# Designing a minibinder against a Nocardia YbaB/EbfC protein

The target is a YbaB/EbfC family DNA-binding protein from Nocardia.

Target sequence: MDSSGYDQLRARTDALQIQVDSMLENYEHQLRDIATARDTLAAATAEGWSSDNLIRVTSNSAGIPIQVWVDPAAFKRTTPEKLGDAITEAAQAAARAAKSEVGAAMAPILADEKRFHITNPLGEGLDLQRVVDGILPPPPPTAEPEPAADPPRAADDDEDNGPHWKGW

Starting binder sequence: SSDFEALFAPPAAIIAKMRSLISSERQLVEEAEEGGDETEELLERIEKLEERAEEAEKELGREKREFRAALQ

Predicted structure:
Amino acid sequence: MDSSGYDQLRARTDALQIQVDSMLENYEHQLRDIATARDTLAAATAEGWSSDNLIRVTSNSAGIPIQVWVDPAAFKRTTPEKLGDAITEAAQAAARAAKSEVGAAMAPILADEKRFHITNPLGEGLDLQRVVDGILPPPPPTAEPEPAADPPRAADDDEDNGPHWKGW
Amino acid sequence: SSDFEALFAPPAAIIAKMRSLISSERQLVEEAEEGGDETEELLERIEKLEERAEEAEKELGREKREFRAALQ
């Protein structure tokens, strides 16, 4: 092999090494963003409230309830059936909030995917929105937005004797 | 599985492309061989690049397992 042939092979190997270094830097950045999202989601919680402000559900990132808080006033302001409905409502609100938090935590990964697609324009893009949606429990059926309710306070006005709770 | 696996598709694609480029260059150097020590040094450099790509692939597998466990 003549000197020119070896010089060309060496130049190609030098270029490959630079390219591999650049690809590994991009890979490490993406892997770091994934690891950061993992840590965030593992620690995150989300809250949801019933419209009567008597129930708060706290869930993890998967939308699984981990705590239910019941206002002591519920004992005299609601019925067992309405209480069950309120818990369901609060749990569904917590699940929607958890989905929103997962989407926010995944935003850096989406930005990395867009950067990858710009570098590789003929490659197929990743649909991270579908991935995020597939991680979470299905959302409850959508209804028209209701007027926003204020966060519950320690006590509401006691002048409304609302629904009866039997046996008391 | 498929939605979770898609999360790792971009870094996995980087590794796959990188290994393809390294393999192509190794084949070129091997086909041009019969050069003594100089060609052997190029092959040694290429082998080190292959090792880096393999280590990255192992790291990806570890992160995938950790991510799945964190969501349990």

All structures here are models, and every effect on binding is a computed estimate that no experiment has checked.

## Along the target's long helix

What happens when the binder takes A6I in its first helix and L49Q in its second?

Prediction: The variant is level with the starting design by the score, so that design remains the baseline. Binder Ile6 rests against target Leu126, which alanine only grazes. Binder Leu49 covers target Leu16, Gln17 and Val20, whereas glutamine keeps only Gln17. The hydrophobic gain and loss may cancel.

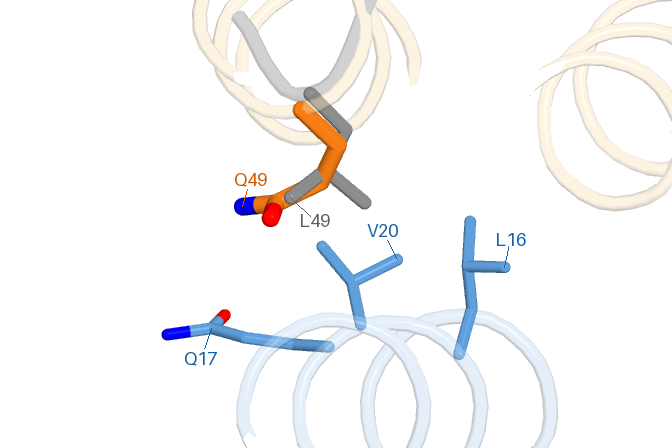
L49Q beside target Leu16, Gln17 and Val20, with the old side chain in gray, the new in orange and the target in blue. These views use one predicted model apiece and draw its polar contacts as dashes; the text follows the consensus of the predictions, so the two can differ.

How does the binder fare with E25Q in helix 1 and T39I in helix 2?

Prediction: The calculation has no preference, and neither mutation is kept. Binder Glu25 forms a salt bridge with target Arg12 and a hydrogen bond to Thr13. Glutamine, which can both donate and accept hydrogen bonds, gives up the charge but bonds to both residues and to the backbone of target Leu9. Binder position 39 stays peripheral.

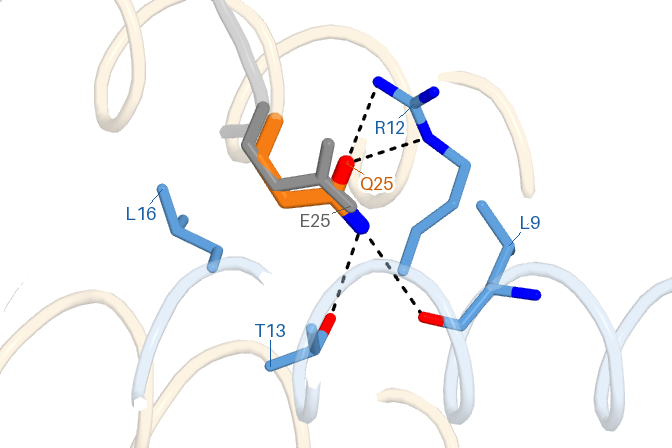
E25Q with target Leu9, Arg12, Thr13 and Leu16.

And K17R in helix 1, paired with T39V?

Prediction: Little change is expected, so the baseline stands. Binder Arg17 lies against target Met23 as lysine does, with no new charge partner. Binder Val39, like threonine, only brushes target Tyr6.

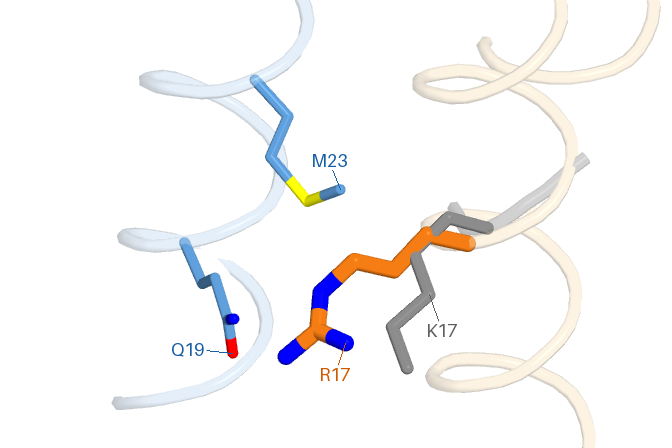
K17R near target Gln19 and Met23.

What about D3E and E66A, at opposite ends of the binder chain?

Prediction: By the score this is a tie, and both are set aside. Binder Glu3 touches target Val131 and Gly134 in place of aspartate's salt bridge to Arg130. Binder Ala66 still meets target Arg38 but cannot pair with its charge. Both bridges appear dispensable, perhaps because water competes for exposed charges.

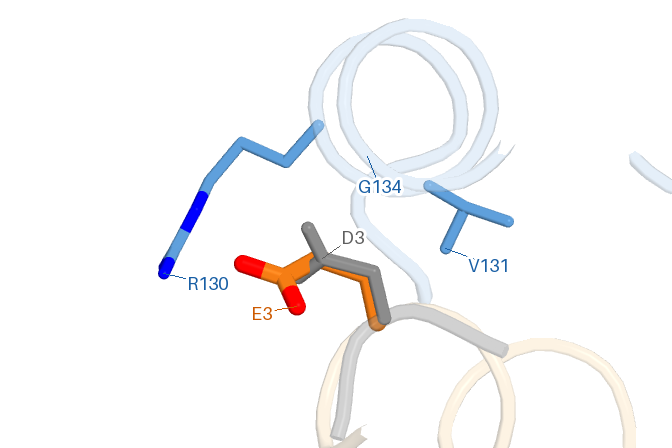
D3E with target Arg130, Val131 and Gly134.

Do M18L and L49E, midway along each helix, make a difference?

Prediction: The variant is neither favored nor disfavored, and is not adopted. Binder Leu18 preserves methionine's hydrophobic contacts with target Val20, Met23 and Leu24. Binder Glu49 loses target Leu16 and brings a negative charge close to Asp21. That looks unfavorable, and the contacts do not explain why it is tolerated.

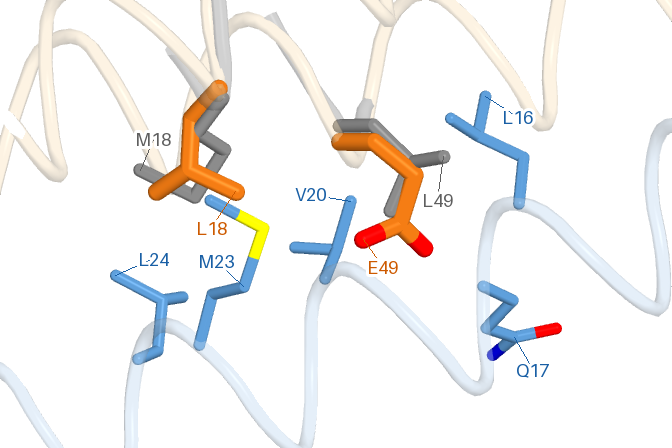
M18L and L49E among target Leu16, Gln17, Val20, Met23 and Leu24.

## Around target Met23 and Tyr27

What comes of P11Y and E25Q in helix 1, with L60F in helix 2?

Prediction: The combination is expected to hurt and is dropped. Binder Tyr11 extends beyond proline's partner, target Tyr27, to Gln30 and Ile34. Binder Phe60 still touches target Tyr27, but its backbone no longer hydrogen-bonds to it, and binder Ile14 loses target Met23 and Asn26. Binder Gln25 keeps the Thr13 bond without the Arg12 bridge. Two added rings may crowd the Tyr27 region, though neither is tested separately.

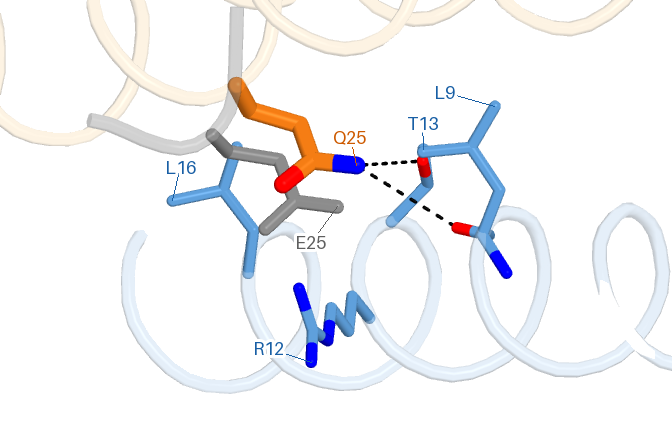
E25Q beside target Leu9, Arg12, Thr13 and Leu16.

Where do I14F and K17E in helix 1, plus E63D in helix 2, leave the design?

Prediction: It is inferior by the score, so the baseline holds. Binder Phe14 keeps isoleucine's partners, target Met23, Asn26, Tyr27 and Phe116, and binder Glu17 still meets Met23. The shorter Asp63, however, gives up glutamate's packing along target Leu31, Ile34 and Ala35 and its bridge to Arg38. Binder Glu66 loses Arg38 too. This is the most visible loss, but the three mutations cannot be separated.

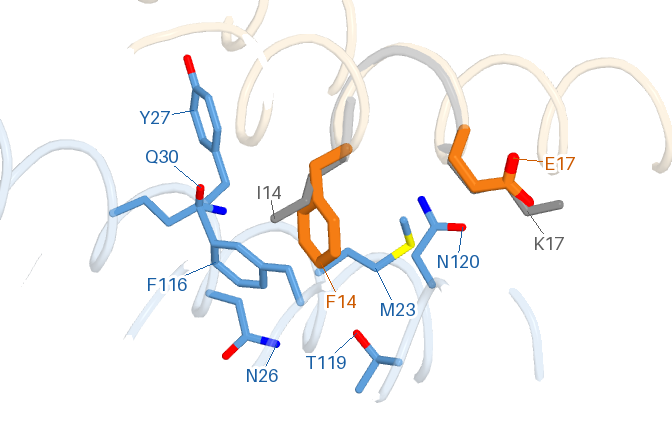
I14F and K17E near target Met23, Asn26, Tyr27, Gln30 and Phe116.

How do F8W, I15Y and M18V, all in helix 1, compare?

Prediction: The calculation disfavors them, and none is retained. Binder Trp8 keeps target Ile34, and Val18 keeps target Val20, Met23 and Leu24. Binder Tyr15, though larger than isoleucine, hardly reaches target Tyr27. Elsewhere, binder Ile22 loses target Leu16, and Glu63 loses target Leu31 and Ile34. The altered shapes may seat the helices less snugly.

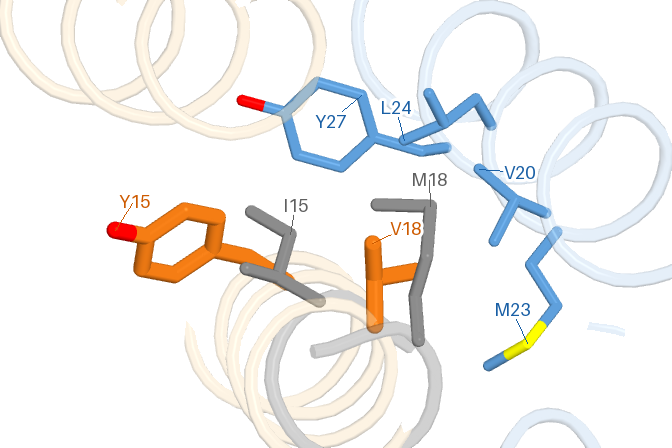
M18V and I15Y with target Val20, Met23, Leu24 and Tyr27.

What if helix 1 carries D3Y, I14N and E25F?

Prediction: No clear help or harm is expected, and the baseline is unchanged. The binder shifts position. Its Tyr3 trades the bridge to target Arg130 for hydrophobic Val102, Met106 and Leu110. Its Asn14 replaces broad packing with hydrogen bonds to target Gln30 and the Met23 backbone. Its Phe25 lies on target Arg12, Thr13 and Leu16 without polar bonds. New contacts plausibly offset the lost ones.

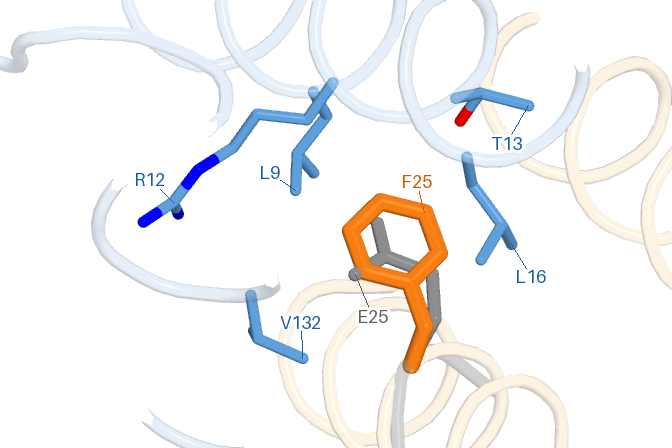
E25F near target Leu9, Arg12, Thr13 and Leu16, with the old binder overlaid on the new pose.

What is the effect of F8K and E25L in helix 1, with A56S in helix 2?

Prediction: This variant is far inferior by the score and is discarded. The binder moves, and its Lys8 abandons phenylalanine's contact with target Ile34, making only glancing contacts. Binder Leu25 packs on target Arg12, Thr13 and Leu16, as Phe25 does, while Ser56 preserves alanine's contacts with target Tyr27. Replacing a hydrophobic ring with a charge is the likeliest cause, although F8K is not isolated.

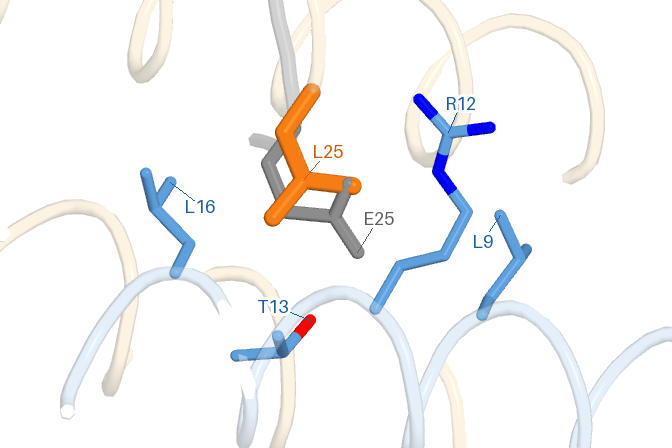
E25L against target Leu9, Arg12, Thr13 and Leu16.

## The interface margins and charged pairs

Does anything change with I15V and E33G in helix 1, plus T39I?

Prediction: The calculation rates this about equal to the baseline, which stays. Binder Val15 still packs against target Tyr27, so a smaller branched side chain seems sufficient. Binder position 33 has no stable target contact before or after, and Ile39 reaches target Met1 at the chain's tip.

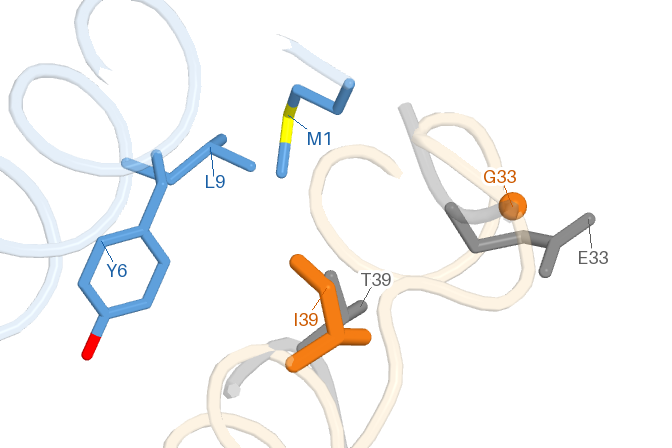
T39I and E33G, shown with target Met1, Tyr6 and Leu9.

How about E25M and E63S, one on each helix?

Prediction: They are expected to be roughly neutral and are not kept. Binder Met25 replaces glutamate's polar bonds with packing on target Leu9, Arg12 and Leu16. Binder Ser63 loses the bridge to target Arg38 and only skims Leu31 and Ile34. Losing those contacts is therefore not always costly, which cautions against blaming E63D alone earlier.

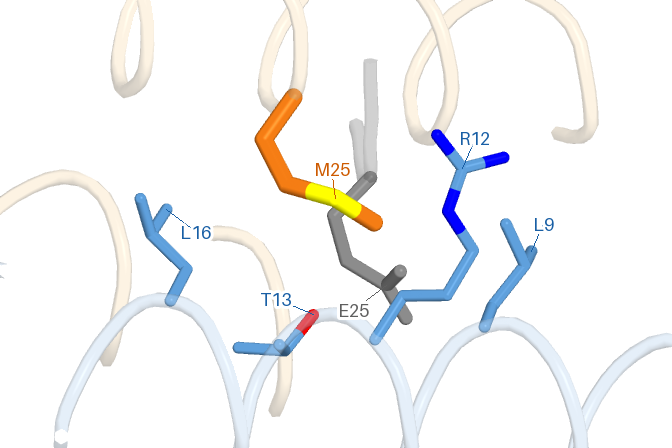
E25M with target Leu9, Arg12, Thr13 and Leu16.

What follows from I15L in helix 1 and two charge reversals in helix 2, E59K and E66K?

Prediction: The result is comparable by the score, leaving the baseline in place. Binder Leu15 maintains contact with target Tyr27. Binder Lys59 keeps target Leu31 and gains a salt bridge to Glu28, whereas Lys66 turns attraction to target Arg38 into a meeting of like charges. These effects may balance.

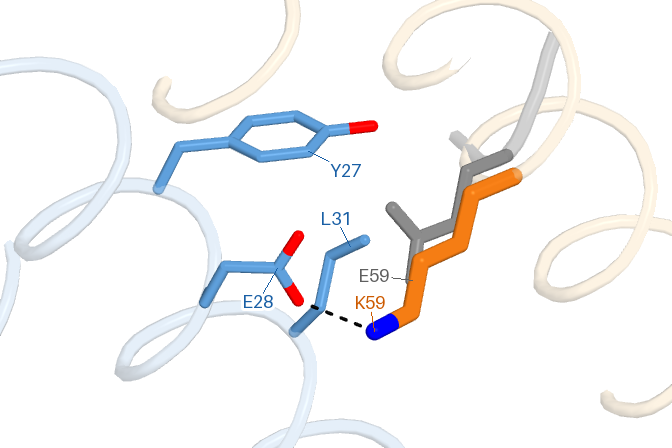
E59K near target Tyr27, Glu28 and Leu31.

How does the design respond to E25P in helix 1 and R45A in helix 2?

Prediction: The calculation sees little difference, and neither is carried forward. Binder Pro25 retains only target Leu16. Binder Ala45 gives up arginine's bridge to target Asp14 and hydrogen bond to Gln17. Proline also tends to disrupt helices, so the tie is surprising. New packing elsewhere, including binder Leu21 on target Met23, may compensate.

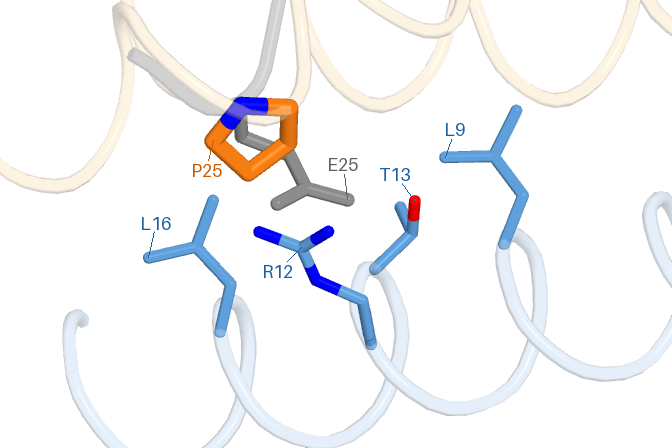
E25P beside target Leu9, Arg12, Thr13 and Leu16.

And A6S in helix 1, combined with R52Q in helix 2?

Prediction: No real change is expected, and the baseline continues. Binder Ser6, like alanine, sits only loosely near target Leu126 and Val131. Binder Gln52 loses arginine's bridge to target Asp21 but still packs on Leu24, suggesting that this charge pair is also optional.

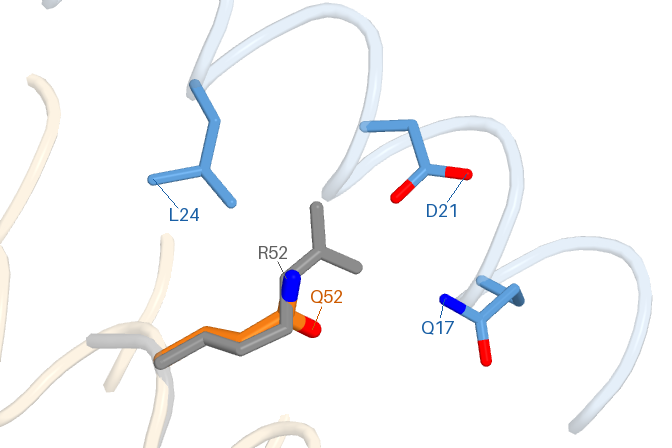
R52Q with target Gln17, Asp21 and Leu24.

## Packing along both binder helices

What do I14V and L28V in helix 1 do alongside I46M in helix 2?

Prediction: The variant is on a par by the score and is not taken up. Binder Val14 keeps target Met23 and Phe116 but loses Asn26 and Tyr27, while position 28 remains marginal. The longer, flexible binder Met46 settles on target Thr13 and Leu16, possibly repaying that loss.

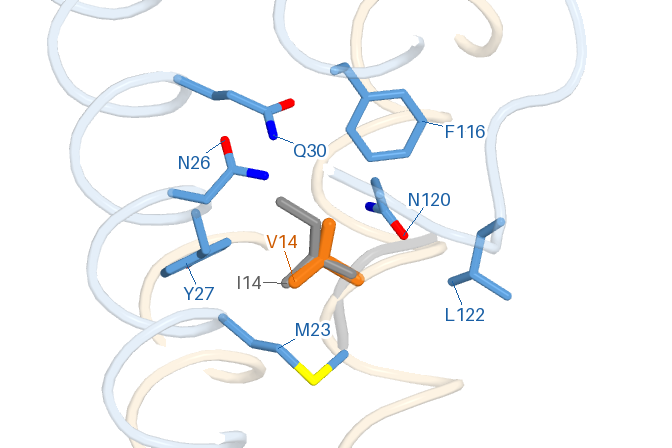
I14V among target Met23, Asn26, Tyr27, Gln30 and Phe116.

How does helix 1 fare with L7A, K17Q and E25Q?

Prediction: The calculation favors this variant, and all three mutations enter the baseline. Binder Ala7 relinquishes leucine's close packing on target Met106 and Ile109. Nearby, binder Asp3 exchanges its Arg130 bridge for target Leu110, and Pro10 moves from target Leu126 to Phe116. Binder Gln17 meets target Leu128 instead of Met23, and Gln25 bonds to target Arg12, Thr13 and the Leu9 backbone.

Those same Gln25 bonds appear in an earlier tie, so they probably do not explain the gain alone. The smaller residue at binder position 7 may let the helix settle differently.

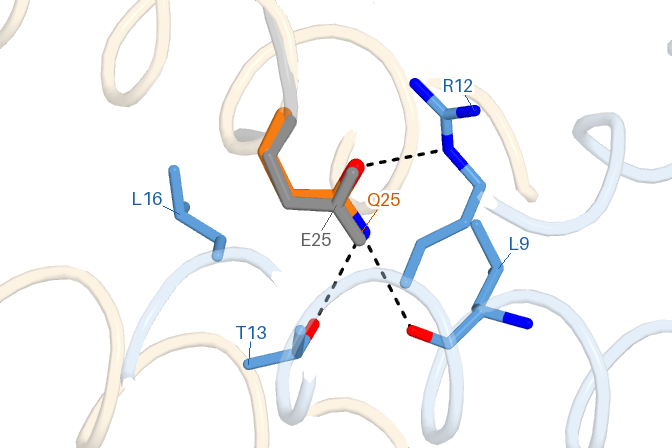
E25Q with target Leu9, Arg12, Thr13 and Leu16, the old binder superimposed on the new pose.

What do K48R and A70V, both in helix 2, do to this baseline?

Prediction: The pair is superior by the score, and both are kept. Binder position 48 has no lasting target contact as lysine or arginine. Binder Val70 adds target Leu41 to alanine's contact with Ala42, a natural fit for a slightly larger hydrophobic group. That is the more direct explanation, but the pose also shifts and neither mutation is tested alone.

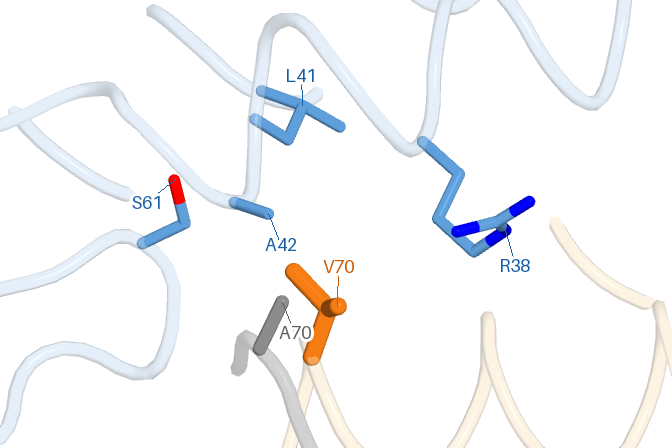
A70V near target Arg38, Leu41, Ala42 and Ser61.

## What the target wants from a binder

The best design overall carries L7A, K17Q, E25Q, K48R and A70V. It is superior to the start by the score, and its interface is modeled with confidence.

Final binder sequence: SSDFEAAFAPPAAIIAQMRSLISSQRQLVEEAEEGGDETEELLERIERLEERAEEAEKELGREKREFRAVLQ

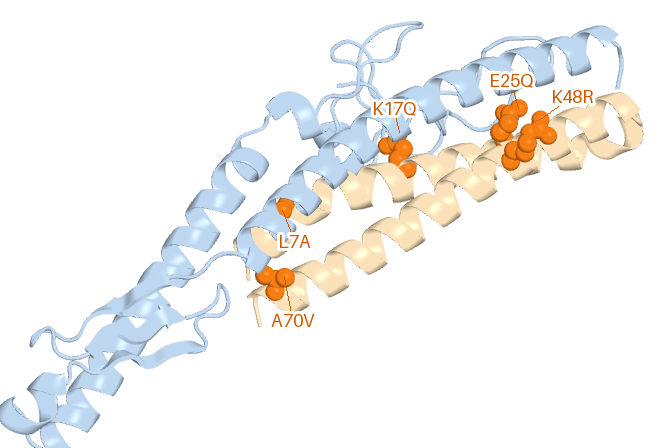
The final complex, with the target in pale blue, the binder in pale orange and side chains that differ from the start as orange spheres.

The predictions favor two helices laying hydrophobic side chains along the target's long helix. Binder Leu42 covers target Tyr6 and Leu9, while binder Met18, Ile22 and Leu49 span target Leu16 to Leu24. Binder Pro11, Ile14, Ile15, Ala56 and Leu60 surround target Tyr27. Binder Phe8 and Phe67 meet target Ile34, and binder Val70 reaches Leu41 and Ala42. Some of these positions are never varied, so their importance is inferred from contacts alone.

In the binder, the calculations favor an aliphatic residue at 15 and, as a group, alanine at 7 with glutamines at 17 and 25. Position 25 accepts varied chemistry, and the salt bridges from 3, 45, 52, 63 and 66 can each be lost in some variant without a predicted penalty.

The predictions argue against added aromatic bulk around target Tyr27, at binder positions 11, 14, 15 and 60, and most strongly against the combination that replaces Phe8 with lysine. Both warnings come from variants with several mutations, so they identify risks without establishing single causes.